The starting design was a 63-residue minibinder that sat against the Protein NO VEIN C-terminal domain-containing protein from the Parcubacteria group. All structures and binding outcomes described here were computed, and none came from an assay.

Target sequence: MSIEKEAIKYVIKYLRKKGFDVGDVSRKRGYNGYDLLAQKKRKKPVRIEVKGCTRPWGIPDPYITEFDNQKSLVADFMYVVYFLGNSRPALYIIPRKAFKPEFIKPKCGYRISSRFKNEQNLKKYKQIP

Starting binder sequence: GFEELKKIIRPIVAEMVKKDGKLGSKIIFNALVYNAQQNTPLSRMLAKILEELASEFLPPSDQ

Here is the predicted structure of the unmutated complex.
Amino acid sequence: MSIEKEAIKYVIKYLRKKGFDVGDVSRKRGYNGYDLLAQKKRKKPVRIEVKGCTRPWGIPDPYITEFDNQKSLVADFMYVVYFLGNSRPALYIIPRKAFKPEFIKPKCGYRISSRFKNEQNLKKYKQIP
Amino acid sequence: GFEELKKIIRPIVAEMVKKDGKLGSKIIFNALVYNAQQNTPLSRMLAKILEELASEFLPPSDQ
Repeated sequence: MSIEKEAIKYVIKYLRKKGFDVGDVSRKRGYNGYDLLAQKKRKKPVRIEVKGCTRPWGIPDPYITEFDNQKSLVADFMYVVYFLGNSRPALYIIPRKAFKPEFIKPKCGYRISSRFKNEQNLKKYKQIP
Repeated sequence: GFEELKKIIRPIVAEMVKKDGKLGSKIIFNALVYNAQQNTPLSRMLAKILEELASEFLPPSDQ
């Protein structure tokens, strides 16, 4: 199973434990700009992009459909799962507003700046452990 | 198009939420997920309409 699929599986389990109904909409990579739809009780559904990585503070390069023309995340949140060897995975939840345009760098698509992908910045979004 | 179809669907969604907010919100979510999983222009349009209407009639999520 790919690291992307493992990350999605982990996030679905996390969300369901938190009481969300979850729909996996990751039919095509980057097609919708998000992987999951989640709803708790009678609240507005949230859109969630999921990334998995084996190296701390890395975030795989997004597909072009995952950010809009204003360099804003299409999803409401990005969930990043770090698989760090013998420990249980670490989960970080990053809201859309944290992705300021200055962090979104051009290539054939986008990349996330190293000014964002570091311990000093990412530690505030850690949820597990 | 999009705006015409949204105008047709809007009163249906509004009535579902008004009549039974729990059941209505669940039906809207399931329809949204179903259409977001499909790969047709119509289903993508419907999914986007349902997202916008859900944002209009349902309170913001905590997460």

The binder's second helix lay across the target strands carrying D21 to D24 and L37 to Q39. Its third helix met target Y31, K44, P45 and R47, and its tail ran along target K43 and K44.

Round 1 combined K22T+F29R in the second helix. Binder K22 had rested against target R42, and F29 against target D21, V22, L37, A38, Q39 and P45. The predicted verdict was a large loss. The variant could not be placed reliably. Putting a charge into the ring's site was a plausible cause, though the pair did not separate the substitutions.

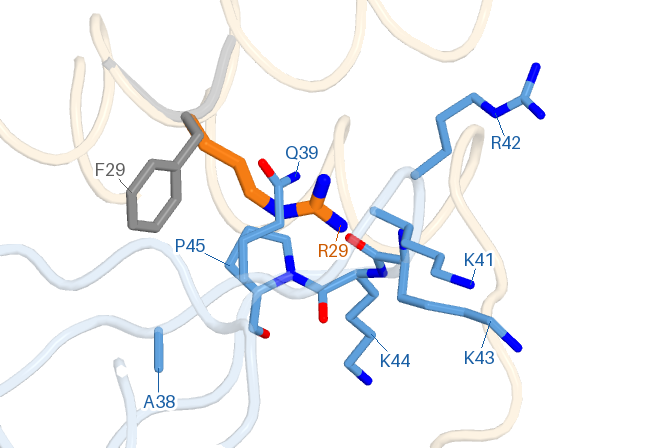
F29R laid onto the earlier pose near target Q39 and P45, with the old side chain gray, the new one orange and target residues blue. Each close-up shows one of several predicted models, with close polar atoms joined by dashes; the text follows the consensus of the predictions, so the two can differ.

Round 2 made R44K in the third helix, where the arginine had leaned on target Y31 and hydrogen-bonded to it. The thing to know about R44K is that it left predicted binding about the same. The lysine held no lasting contact, suggesting that the link to Y31 contributed little.

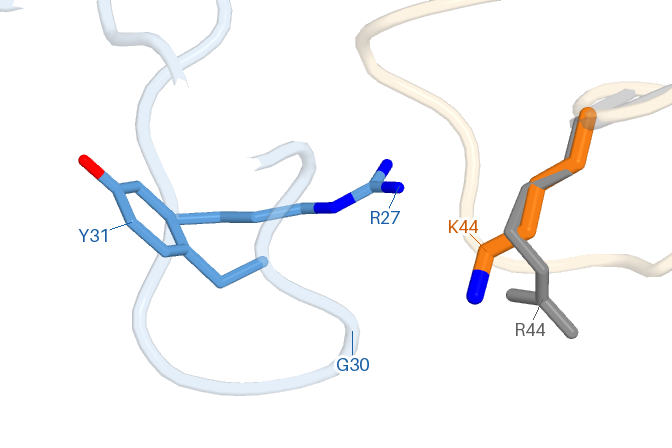
R44K beside target R27, G30 and Y31.

Round 3 tried L23E at a second-helix position with no consistent target contact. Here the substitution sharply lowered predicted binding, and no dependable pose emerged. Direct contacts did not explain this, but the leucine may have supported the binder's own fold.

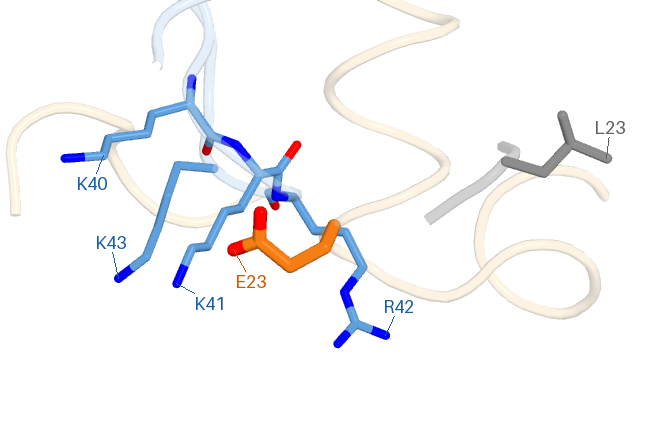
L23E laid onto the earlier pose near target K41, R42 and K43.

Round 4 introduced S25W in the second helix, where the serine's backbone had hydrogen-bonded to target Q39. With S25W in place, modelled binding was about the same as for the template, the best design so far and still the starting one. The tryptophan lay against Q39, apparently trading one contact for another.

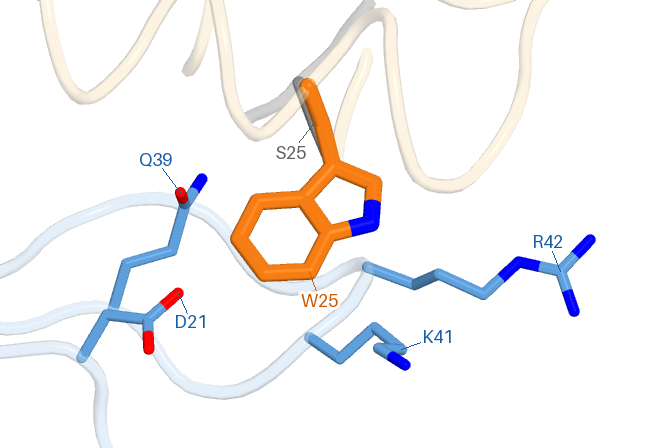
S25W beside target Q39, K41 and R42.

Round 5 paired L32E+P60W. Binder L32, in the second helix, had nestled against target L37 and P45, while P60 in the tail had grazed target K43 and K44. The computed verdict was a large loss, with no trustworthy pose. A carboxylate would probably suit that nonpolar patch poorly, but the tail substitution could also have contributed.

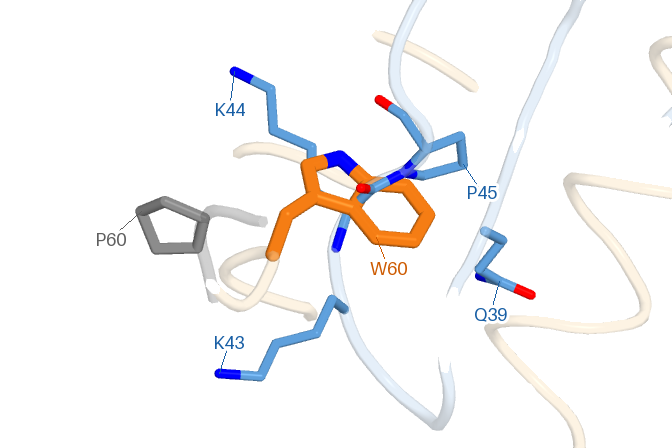
P60W laid onto the earlier pose near target K43, K44 and P45.

Round 6 made K22D+N30R in the second helix. Binder K22 had lain against target R42, and N30 had had no regular partner. This pair strengthened the predicted interaction and became the template. D22 formed a salt bridge with target R42, and R30 formed one with target D21. Better charge matching was the likely reason, though this round alone could not divide the credit.

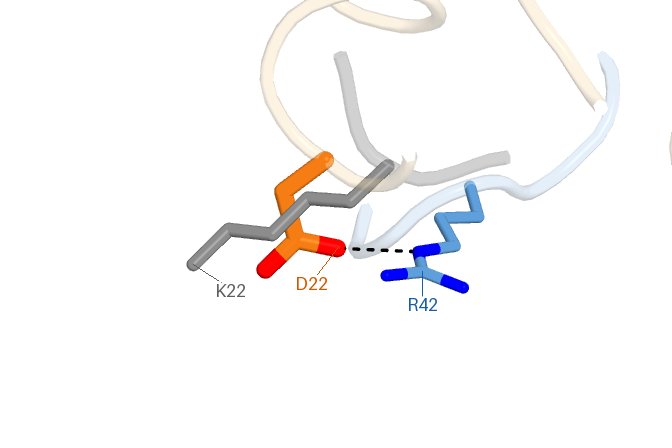
K22D beside target R42.

Round 7 tried S55A in the third helix, where the serine had touched target K44. Here predicted binding held steady, and the template was kept. Alanine still met K44, so the hydroxyl seemed dispensable. Contacts from binder E51 to target R47 and from binder L58 to target R42 dropped away.

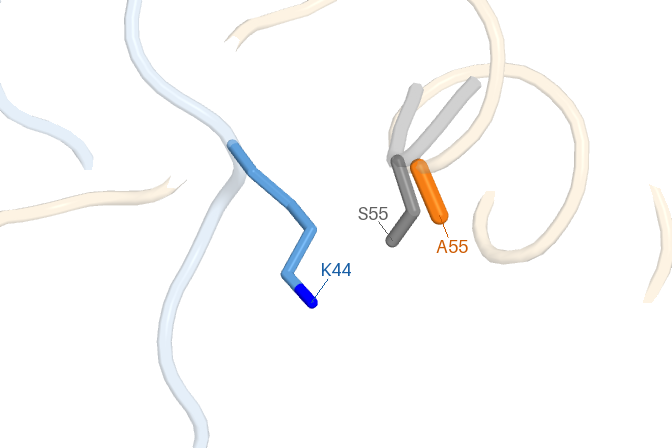
S55A beside target K44.

Round 8 combined K26R+N39P. Binder K26, in the second helix, had brushed target Q39, and N39, in the following loop, had skimmed target R27, K28 and Y31. With both in place, computed binding about matched the template's, and neither was kept. R26 stayed marginal and P39 made no lasting contact.

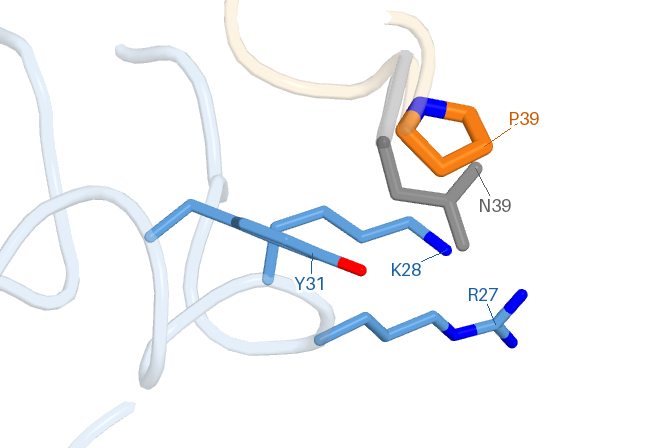
N39P beside target R27, K28 and Y31.

Round 9 made F29Y+Q37N in the second helix. Binder F29 had covered the patch around target L37 and P45, while Q37 had touched target V25 and hydrogen-bonded with target D24 and R27. The predicted verdict was a loss. Y29 hydrogen-bonded to the backbone of target D21, G23 and L37 but no longer lay against V22 or A38, and N37 lost the R27 bond. The new bonds may not have repaid the cost of burying a hydroxyl, although either substitution could have been responsible.

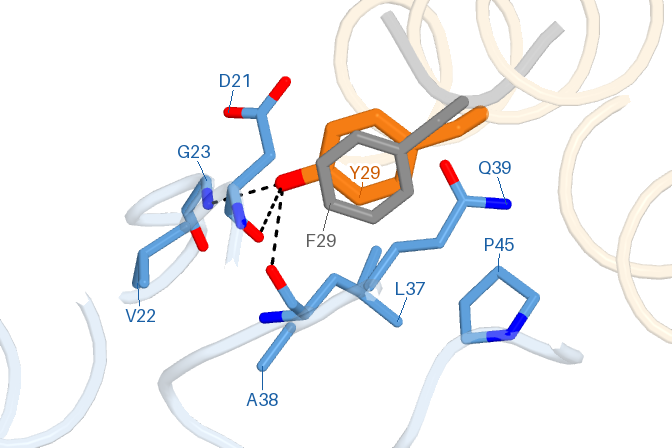
F29Y among target D21, G23, L37, Q39 and P45.

Round 10 introduced G21P early in the second helix, where the glycine had only just reached target R42. The point about G21P is that it strengthened the modelled interaction, so it joined the template. The proline ring settled against R42. It probably added contact surface and may also have stiffened the start of the helix.

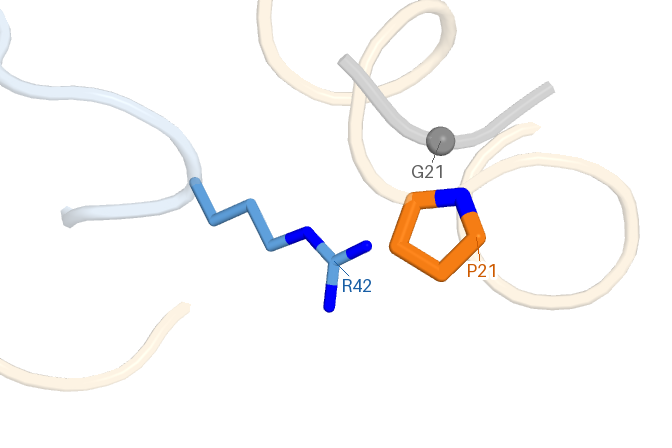
G21P beside target R42.

Round 11 made the reversion R30N, replacing the binder arginine that had bridged to target D21. Here computed binding stayed about level, and the template retained R30. The asparagine had no steady partner, which suggested that the bridge mattered little and that K22D had supplied most of the gain in round 6.

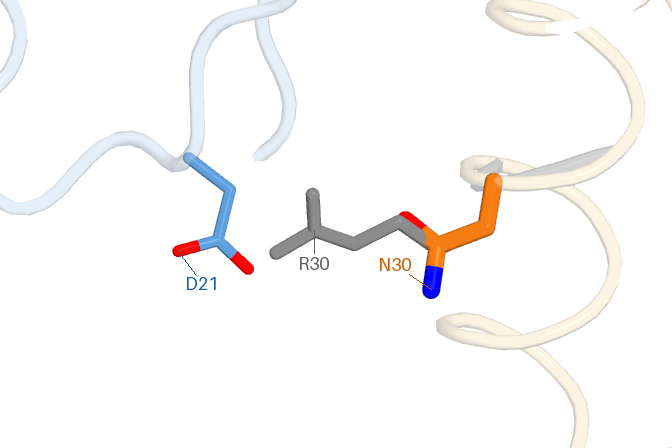
R30N beside target D21.

Round 12 tried Q38S in the loop after the second helix, where the glutamine's backbone had hydrogen-bonded to target R27. With Q38S in place, expected binding was close to the template's, and it was not adopted. S38 merely grazed target K28, while binder N39 came to rest on target Y31, perhaps compensating.

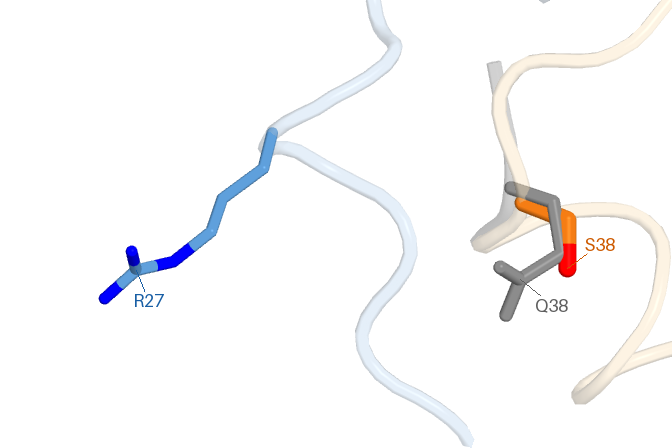
Q38S beside target R27.

Round 13 made A36G late in the second helix. The alanine had touched target V25 and made a backbone hydrogen bond to target N32. The predicted verdict was neutral, and A36 stayed. Glycine kept the bond but lost the V25 contact, implying that the methyl group added little.

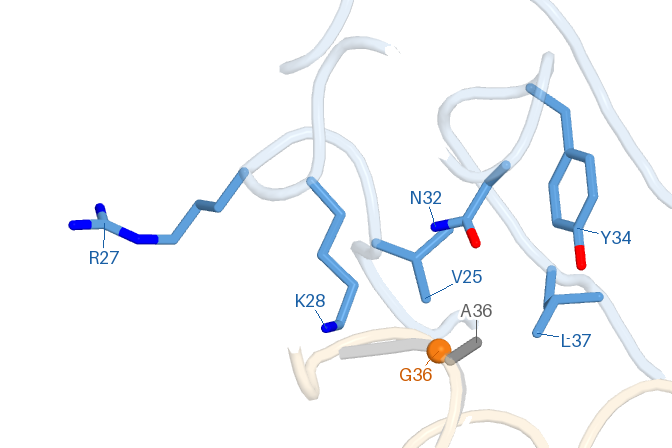
A36G beside target V25, K28 and N32.

Round 14 tested F29R alone, replacing the ring that spanned target D21, V22, L37, A38, Q39 and P45. The thing to know about F29R is that it greatly weakened the predicted interaction. R29 formed a salt bridge with target D21 as binder R30 lost its own, and it gave up V22, L37 and A38. An ion pair apparently could not replace the nonpolar packing, which could also account for round 1.

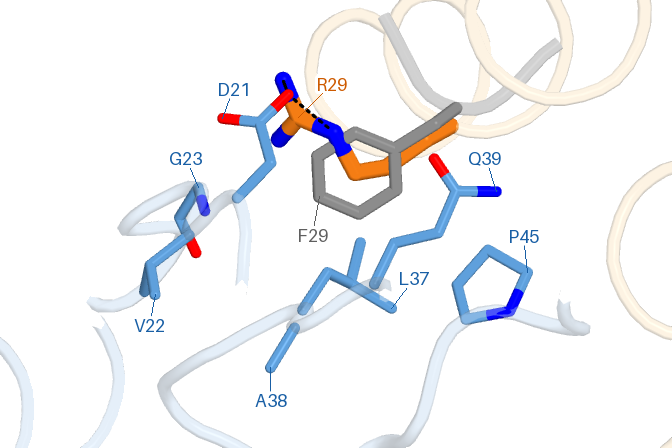
F29R among target D21, V22, L37, A38 and P45.

Round 15 paired R30K+A36G. Binder R30 had bridged to target D21, and A36 had met target V25 and N32. Here modelled binding was essentially unchanged, so the template stood. K30 found no stable partner, G36 kept only its backbone bond, and binder L32 lost target L37. Both substituted positions again seemed tolerant.

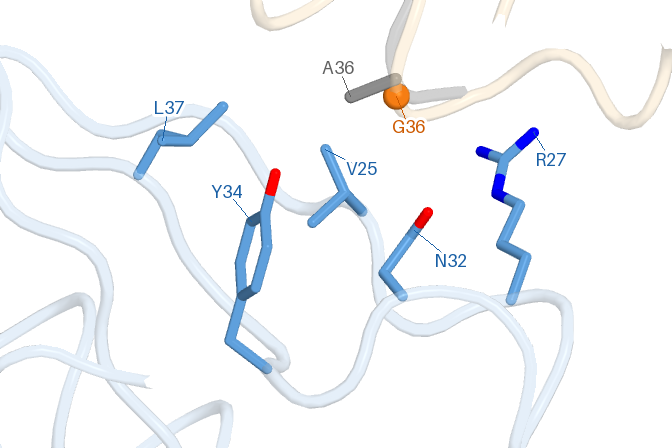
A36G beside target V25, N32 and L37.

Round 16 introduced N39G in the loop after the second helix, where the asparagine had lightly touched target R27, R29 and G30. With N39G in place, predicted binding was stronger than for the template, and it was carried forward. G39 only brushed target K28, while binder S25 gained a hydrogen bond to the backbone of target R42. Local contacts did not explain the gain. Glycine may have allowed a loop shape less accessible to asparagine or proline.

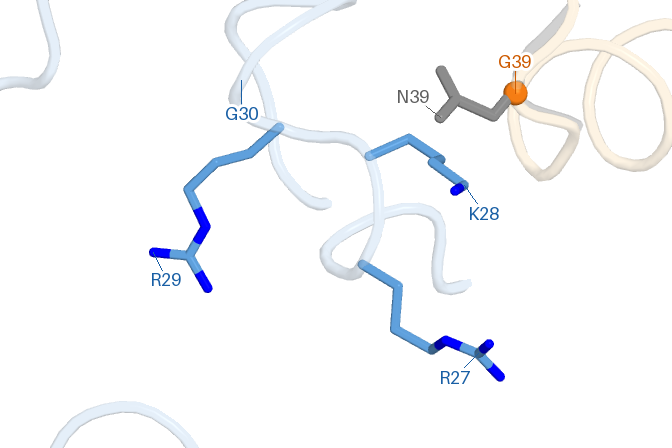
N39G beside target R27, K28, R29 and G30.

Round 17 tried Q38H in the same loop, where the glutamine by then only skimmed target K28. The computed verdict was neutral, and Q38 remained. Histidine was just as peripheral, probably explaining the result. Elsewhere, binder Q63 reached target F77 and binder A54 left target P45.

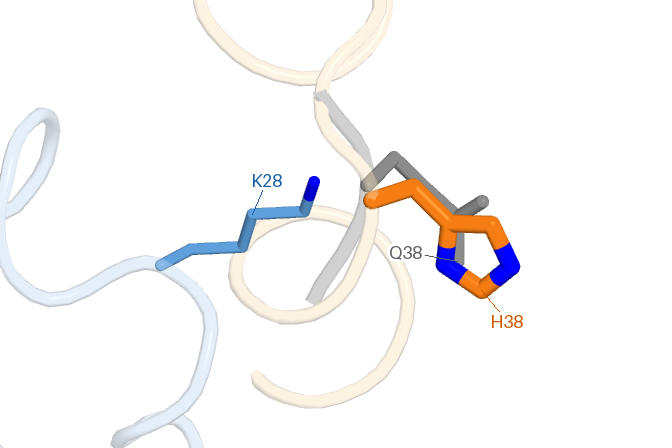
Q38H beside target K28.

Round 18 made L32M, replacing the leucine that sat against target L37 and P45. This substitution left the predicted interaction much as it was and was not kept. Methionine held both contacts, although binder A54 lost P45. A nonpolar side chain of similar size appeared to serve equally well.

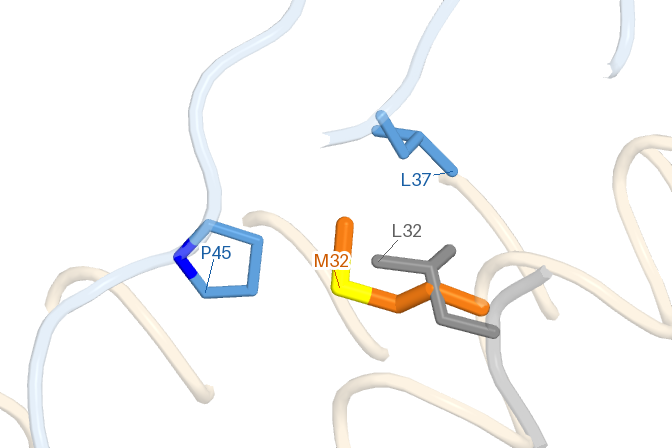
L32M beside target L37 and P45.

The best design in the series was the template from round 16, carrying G21P+K22D+N30R+N39G. Its predicted binding was far better than the starting design's, and its interface was modelled with confidence.

Final binder sequence: GFEELKKIIRPIVAEMVKKDPDLGSKIIFRALVYNAQQGTPLSRMLAKILEELASEFLPPSDQ

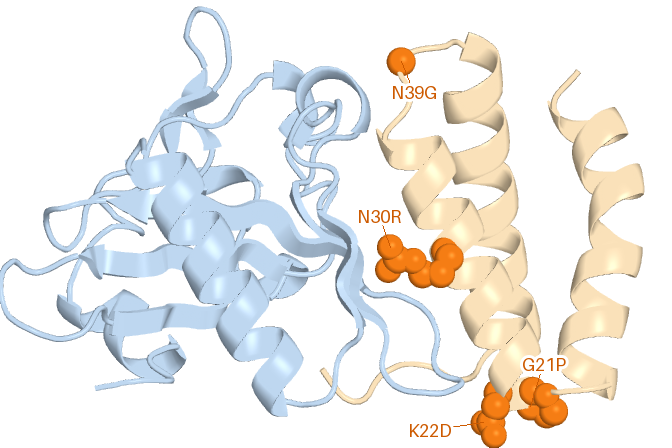
The whole final complex, with the target pale blue, the binder pale orange and side chains that differ from the start as orange spheres.

Overall, the predictions favored a nonpolar helix face over target L37 and P45. That meant phenylalanine at binder position 29 and leucine or methionine at 32, with the untested V33 alongside. At the target's basic loop they favored proline at binder position 21 and aspartate at 22, which bridged to target K41 and R42 in the final model. They also preferred glycine at binder position 39. Binder positions 25, 26, 30, 36, 38, 44 and 55 tolerated the substitutions tried without a predicted gain.

The clearest things to avoid in the binder were arginine at 29 and glutamate at 23, even though L23 made no steady target contact. L32E+P60W and F29Y+Q37N were disfavored as pairs. The models appeared to reward complementary charge at the edge of the site, around target R42, and close nonpolar packing at its center.